Mutating a nanobody against ParE

The target is the plasmid stabilization system protein ParE from Verrucomicrobiota.

Target sequence: MGLSVILTPQAIEDLSGIVRRIATDSPDRARAFGHALLDAALAIDPFPARGRMVPEAGDPAVREVLHGDYRIIYEVHRNPDAVYVLRFWHGARGTPHLPPA

Starting nanobody, numbered sequentially along the chain: QVQLQESGGGLVQAGGSLRLSCAASGSTFGIFFMGWYRQAPGKEREQVAGITGDSRTYYADSVKGRFTISRDNDTVYLQMNSLKPEDTAVYYCAALVSDSRLKGGAVAYWGQGTQVTVSS

The predicted pose of the binder on its target:
């Protein structure tokens, strides 16, 4: 089977913004972190053992994992299992806006 | 600056095949991700398939086993087999890339879209 992780349009734009912000200070660190953050998202297992519920979502299918100071917010789909990455969100930014998947 | 040029859309009967191409022009230094998205009338744009710079592939449930994404340097392809009327949508190429003109940053680029219509 292929990989079960899907990047939403918003997640791509989030990742772009994160890499761009870091690059103003350190271009090499920005590239390395961007790849690491993408890899962390693509490694998410659809089964709930890794992610926790996102309280502000109010939906048990919406989960998150942490990578550094960033929240990788995703939605779990079943039958077949898949992960839809909704946002890459810096923890200090407060409550994320969660678009429909 | 990178520009994405899609091609290969059109009208096809259910059960048929189409191959979409997306050429990234300009200087691309690193690819984080390239992919295909689609948007049907009244629906949100959804990812259909994606491919990383190191060629790992990802598919939406609705297309697994029917669609294949591939990449040759700066061109990404989507082979679409066993097409269904529900595959009817505008298909968009997307890329998250960096190059020297981006000062080490990354930018998301989107194509203008190509229409795929699958008749029953």
């Amino acid at each position: 089977m292929g990989l079960s992780v899907i990047l939403t349009p918003q997640a791509i734009e989030d990742l772009s913004g994160i890499v761009r912000r870091i690059a103003t200070d350190s271009p090499d660190r920005a590239r390395a972190f961007g790849h690491a953050l993408l890899d962390a998202a693509l490694a998410i297992d659809p089964f709930p053992a890794r992610g926790r519920m996102v309280p502000e979502a109010g939906d048990p299918a919406v989960r998150e994992v942490l990578h550094g100071d960033y929240r990788i917010i995703y939605e779990v789909h079943r039958n077949p299992d898949a992960v839809y990455v909704l946002r890459f969100w810096h923890g200090a930014r407060g409550t994320p806006h969660l678009p429909p998947a | 600056q990178v520009q994405l040029q899609e091609s290969g859309g059109g009208l096809v009967q259910a059960g048929g095949s189409l191959r979409l191409s997306c050429a990234a022009s300009g200087s691309t230094f690193g690819i984080f991700f390239m992919g295909w998205y689609r948007q049907a009338p009244g629906k949100e744009r959804e990812q259909v398939a994606g491919i990383t710079g190191d060629s790992r592939t990802y598919y939406a449930d609705s297309v697994k086993g029917r669609f294949t994404i591939s990449r040759d340097n700066d061109t990404v392809y989507l082979q679409m087999n066993s097409l269904k009327p529900e595959d009817t949508a505008v298909y968009y190429c997307a890329a998250l890339v960096s190059d020297s003109r981006l000062k080490g940053g990354a930018v998301a680029y989107w194509g203008q879209g190509t229409q795929v219509t699958v008749s029953s």

All structures and changes in binding described here are computed predictions, and none has been checked by experiment.

What does S100→R do in the nanobody's CDR3? The design underperforms the starting sequence in silico. Neither serine nor arginine holds a steady contact with ParE, so the added charge finds no partner. Elsewhere, framework residue R45 loses its packing against ParE's P9, though the contacts do not show why.

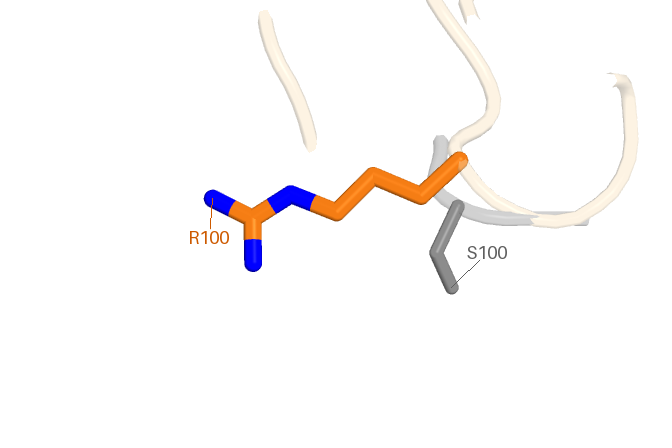
S100→R, with the old side chain in gray and the new one in orange; target residues are blue in these close-ups, but none is near enough to appear here. In every panel, a dashed line is a polar contact in that particular model; the description keeps to bonds found in a majority of the models.

How does F32→Q fare in CDR1? It is predicted to weaken binding. Phenylalanine lies against ParE's R31, G34 and H35, while glutamine keeps only H35, adding a hydrogen bond to it. The binder's Y58 gains the target's S4 and V5, but its L96 trades L15 and S16 for I12, and A106 loses a backbone hydrogen bond to S16. The gains apparently fail to cover the losses, and the starting design remains the incumbent.

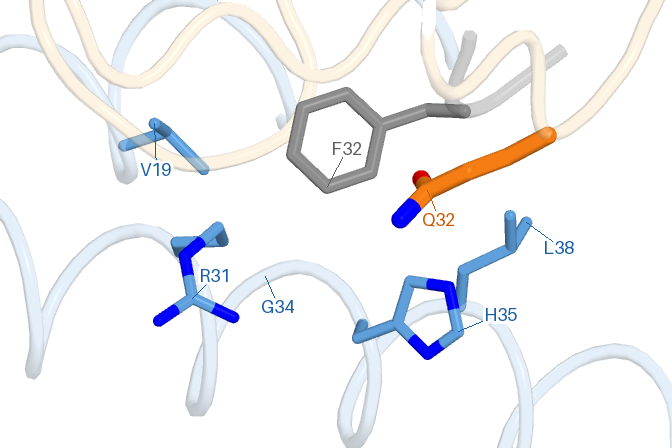
F32→Q beside ParE's V19, R31, G34, H35 and L38.

What about Y59→N in CDR2? The modelled interface deteriorates. Tyrosine only grazes ParE's I6, and asparagine makes a backbone hydrogen bond to the target's S4. That bond needs no particular side chain, and it may be poor compensation for losing the aromatic ring.

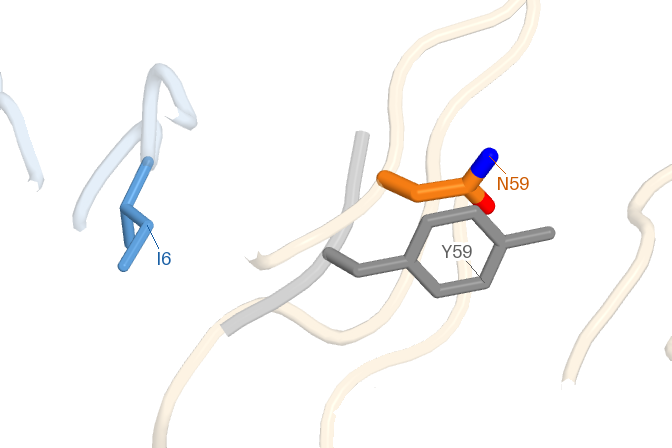
Y59→N near ParE's I6.

What happens with L96→A in CDR3? The design underperforms badly in silico. Leucine rests on L15 and S16 in a ParE helix, and with alanine the nanobody cannot be placed reliably at all. A lone methyl group probably leaves too much of that space unfilled.

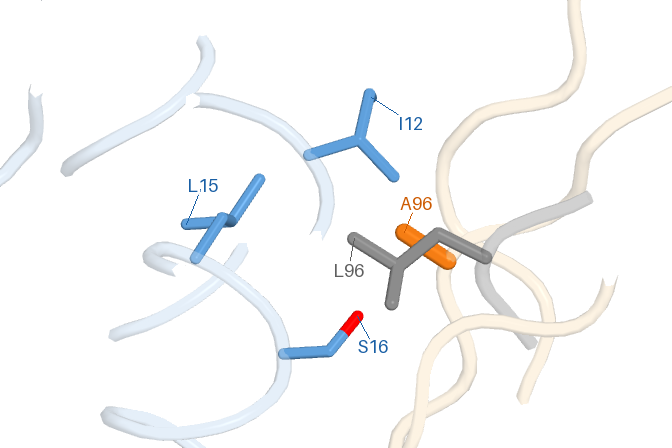
L96→A with ParE's I12, L15 and S16.

Where does F33→M in CDR1 lead? Predicted binding weakens. Phenylalanine packs against ParE's L7 and I12, whereas the methionine design yields no trustworthy pose. Both side chains are hydrophobic, so this patch may want the shape of a flat, rigid ring as well.

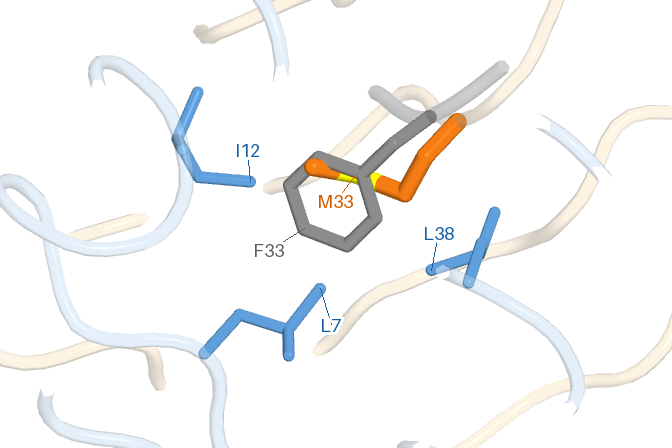
F33→M with ParE's L7, I12 and L38.

What is the effect of Y58→V in CDR2? The modelled interface improves, and this design becomes the incumbent. Tyrosine packs on ParE's L42, while the smaller valine only brushes V5 and L42. The binder's R56 exchanges its salt bridge with D39 for packing on L42, and its K64 gains a hydrogen bond to S4. Since valine itself touches so little, the benefit may come from letting its neighbors settle differently.

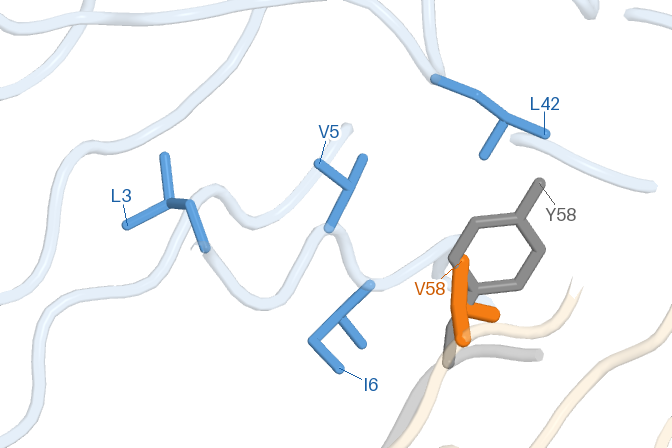
Y58→V among ParE's L3, V5, I6 and L42.

How does G105→A in CDR3 compare with the new incumbent? It is predicted to weaken binding sharply. Glycine skims ParE's V19, R20 and A23. Alanine packs on R20, while the binder's R56 loses L42. These small changes do not explain so large a drop, though the loop may rely on glycine's flexibility in this pose.

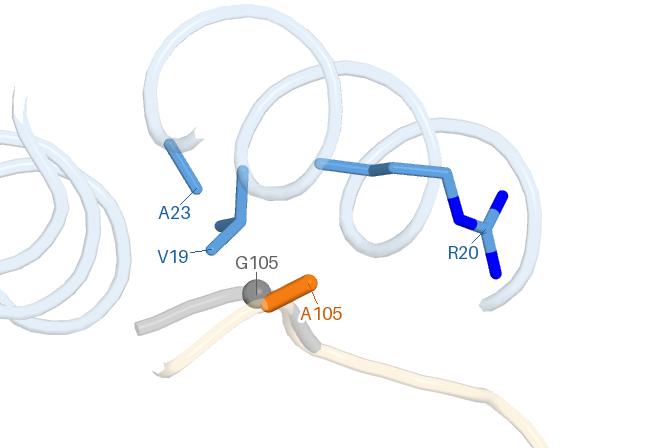
G105→A beside ParE's V19, R20 and A23.

And K103→G, in the same loop? This design underperforms the incumbent in silico. Lysine and glycine alike make only glancing contact with ParE's A23 and P27, and the binder's R56 switches from L42 back to its salt bridge with D39. With so little change at the site itself, a looser loop is one possible cause.

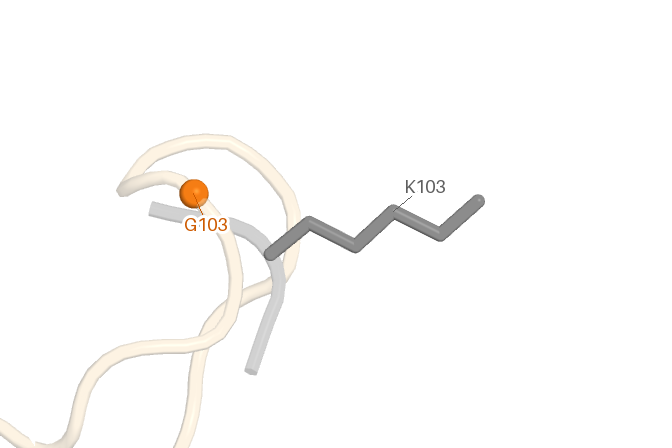
K103→G, with no target residue close enough to be drawn.

What comes of A108→Y, further along CDR3? The modelled interface deteriorates severely. Alanine's backbone hydrogen-bonds to ParE's S16, and the tyrosine design has no dependable placement. A backbone held this close to the target helix may leave little room for a bulky ring.

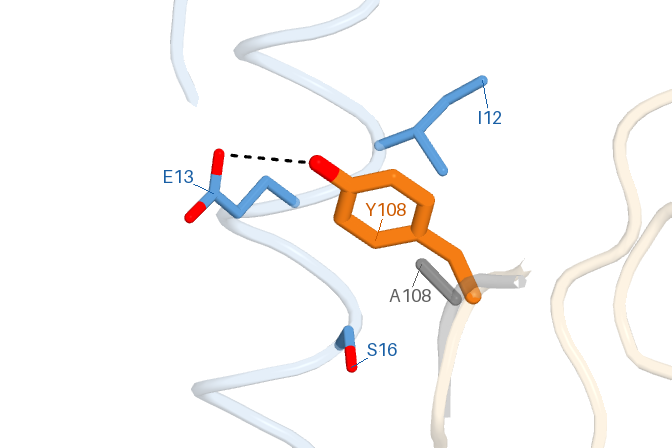
A108→Y with ParE's I12, E13 and S16.

How does CDR2 respond to Y59→S? The mutation is predicted to weaken binding. In the incumbent, Y59 already has a backbone hydrogen bond to ParE's S4, and serine keeps it. The binder's K64 loses a hydrogen bond to the backbone of G2, while R56 regains D39. As with asparagine, a small polar side chain seems a poor replacement for the ring.

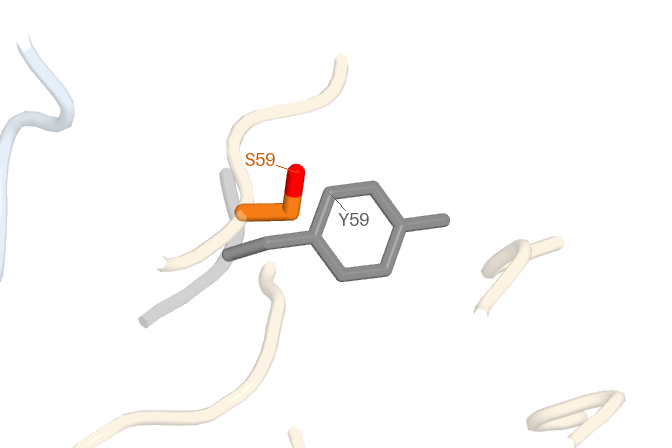
Y59→S, with no target residue within drawing range.

What does F32→Q do now that position 58 is valine? It outperforms the incumbent in silico and takes its place. Glutamine again swaps phenylalanine's broad contact with ParE's R31, G34 and H35 for packing and a hydrogen bond on H35, but this time the pose shifts. The binder's L96 gains I12, and V107 settles onto V19 and R20. Meanwhile R56 leaves L42, and Y59 and K64 lose their hydrogen bonds to S4 and G2.

The two glutamine designs differ only at position 58, so the value of this mutation depends on that residue. Valine may permit a repositioning that tyrosine hinders.

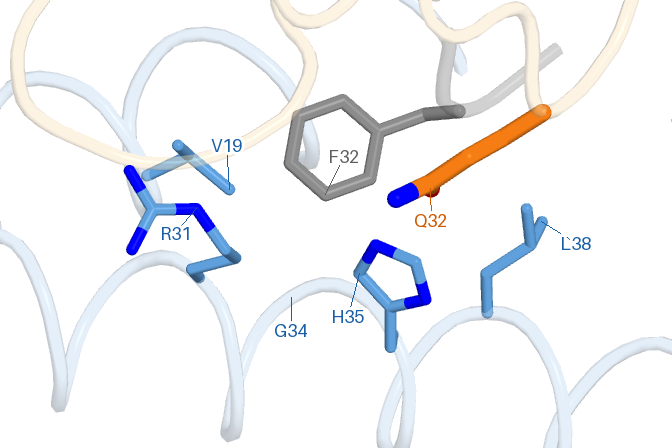
F32→Q in the V58 design, beside ParE's V19, R31, G34, H35 and L38.

What follows from V107→M in CDR3? Predicted binding falls steeply. Valine sits against ParE's V19 and R20, while methionine loses both and only grazes S16. The compact, branched side chain seems to fit this helix surface in a way the longer, flexible one does not.

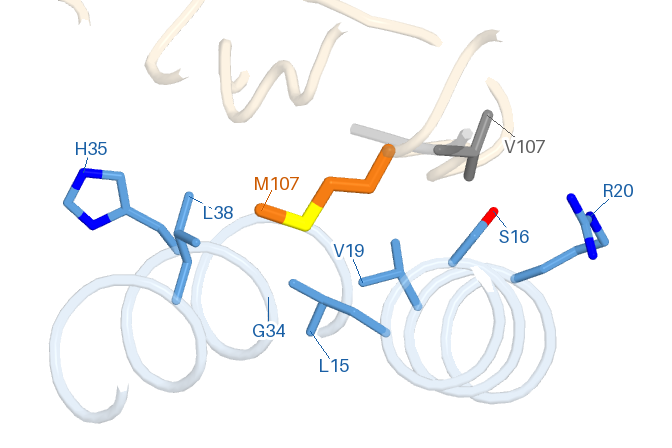
V107→M with nearby ParE residues, including S16, V19 and R20.

How does R56→S play out in CDR2? The design falls far short of the incumbent in silico. Arginine now packs on ParE's L3. With serine the nanobody adopts a different pose, in which position 56 touches and hydrogen-bonds to the target's R31. Arginine's long, flexible side chain may help hold the incumbent's orientation.

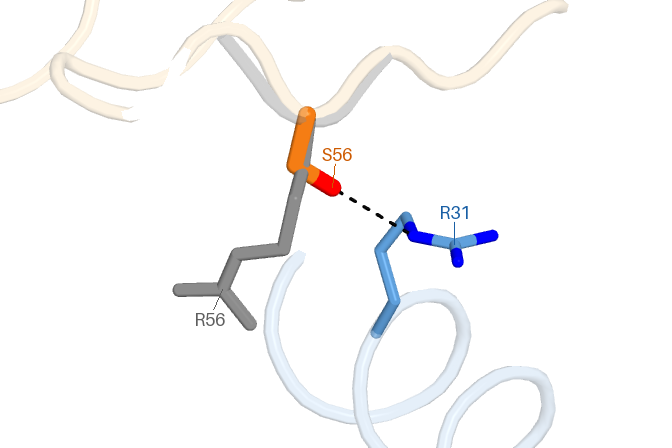
R56→S near ParE's R31, with the old binder laid onto the new pose.

What does F33→Y change in CDR1? The modelled interface deteriorates greatly. Phenylalanine still rests on ParE's L7 and I12, and adding just a hydroxyl leaves no convincing pose. Burying a polar group among these hydrophobic side chains is probably costly. Together with the methionine result, this suggests a need for a ring that is entirely nonpolar.

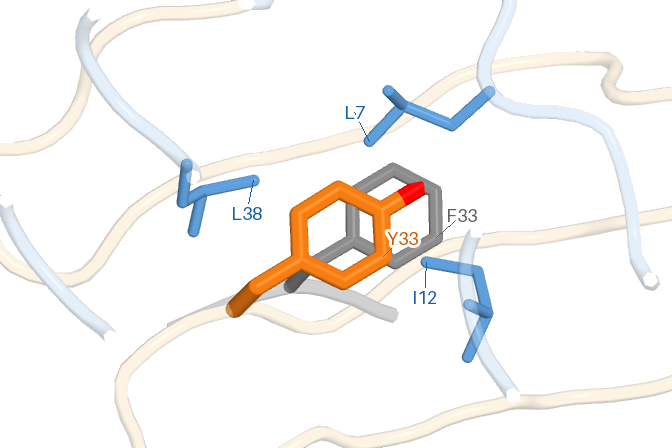
F33→Y with ParE's L7, I12 and L38.

What about G105→Y in CDR3? Predicted binding is essentially unchanged, and the incumbent stays. Glycine lightly touches ParE's V19, P27, A30 and R31, and tyrosine packs on all of these plus A23. The binder's Q32 gains a hydrogen bond to the backbone of G34, but V107 loses V19, so the changes may cancel. Alanine was tested before the pose shifted, and its result evidently does not mean that this position can never hold a side chain.

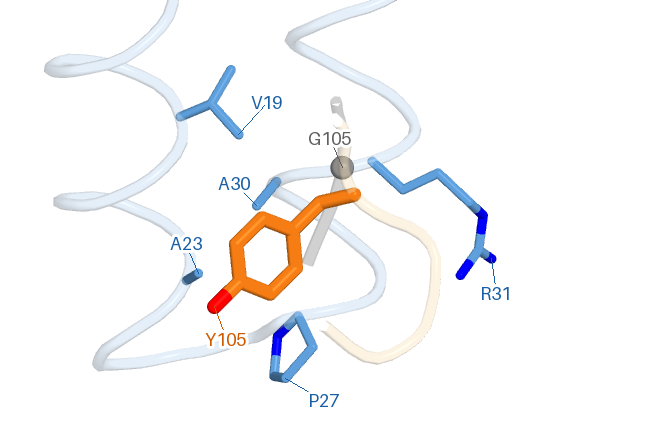
G105→Y among ParE's V19, A23, P27, A30 and R31.

How does R56→Y fare in CDR2? It is predicted to weaken binding markedly. Arginine lies against ParE's L3, and the tyrosine design cannot be positioned with any certainty. Neither a small polar residue nor a large aromatic one replaces arginine, which suggests that its reach, flexibility or charge matters.

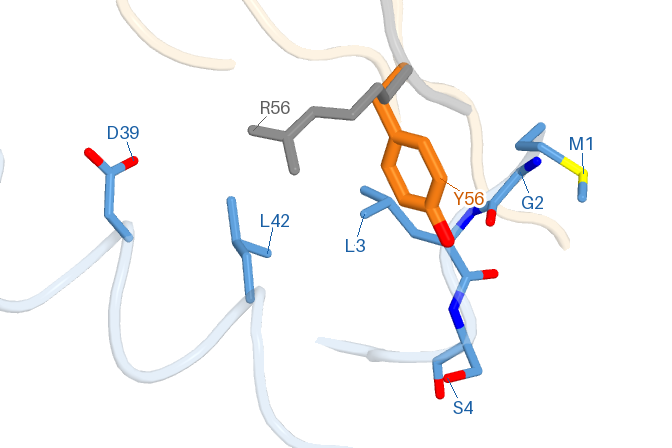
R56→Y laid onto the earlier design's pose, near ParE's M1, G2, L3, S4, D39 and L42.

What happens with Y59→F in the same loop? The design is about level with the incumbent in silico and does not replace it. Both rings just brush ParE's I6, so the hydroxyl appears dispensable. Given the earlier losses with asparagine and serine, the ring may matter mainly for supporting the nanobody's own structure.

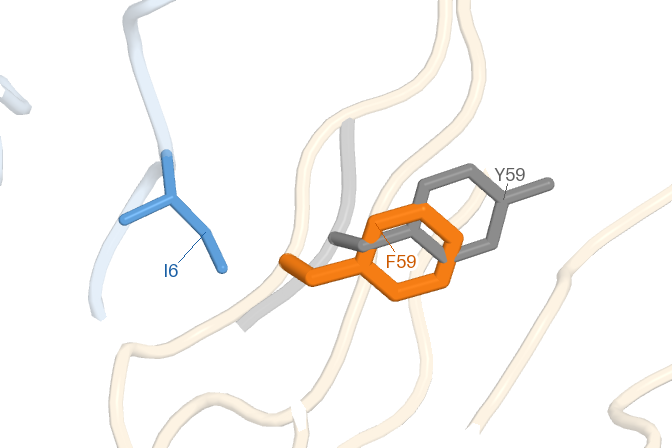
Y59→F near ParE's I6.

The best design overall carries Y58→V and F32→Q. It far outperforms the starting nanobody in silico, and its interface is predicted with confidence.

Final sequence: QVQLQESGGGLVQAGGSLRLSCAASGSTFGIQFMGWYRQAPGKEREQVAGITGDSRTVYADSVKGRFTISRDNDTVYLQMNSLKPEDTAVYYCAALVSDSRLKGGAVAYWGQGTQVTVSS

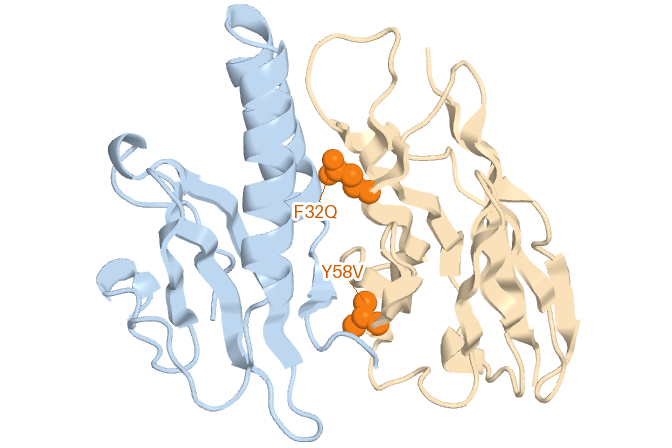
The final complex, with ParE in pale blue, the nanobody in pale orange and the side chains that differ from the start as orange spheres.

So what does ParE want from a binder? The predictions favor closely fitted nonpolar side chains along its strand and helices: phenylalanine at binder position 33 against the target's L7 and I12, leucine at 96 against I12 and L38, and valine at 107 against V19 and R20. They also favor a small residue at 108, whose backbone bonds to S16.

Near the target's N-terminus, the models prefer arginine at 56 against L3, valine at 58 against L3 and I6, and an aromatic ring at 59. Glutamine at 32, bonded to H35, is favored with valine at 58 but not with tyrosine there. In CDR3, lysine at 103 is preferred to glycine and ends up against P27, while position 105 accepts glycine or tyrosine in the final pose.

The framework also contributes, although no mutation tests it. Y37 and Q47 hydrogen-bond to the backbone of ParE's L7, R45 packs on P9, and W110 covers P9 and I12 while bonding to E13.

The predictions argue against shrinking 96, enlarging 107 or 108, putting methionine or tyrosine at 33, replacing arginine 56 with serine or tyrosine, and placing small polar residues at 59. Alanine at 105 and arginine at 100 also fare poorly where tested. A new contact alone is no reason to keep a mutation, because its predicted worth depends on how the rest of the interface settles.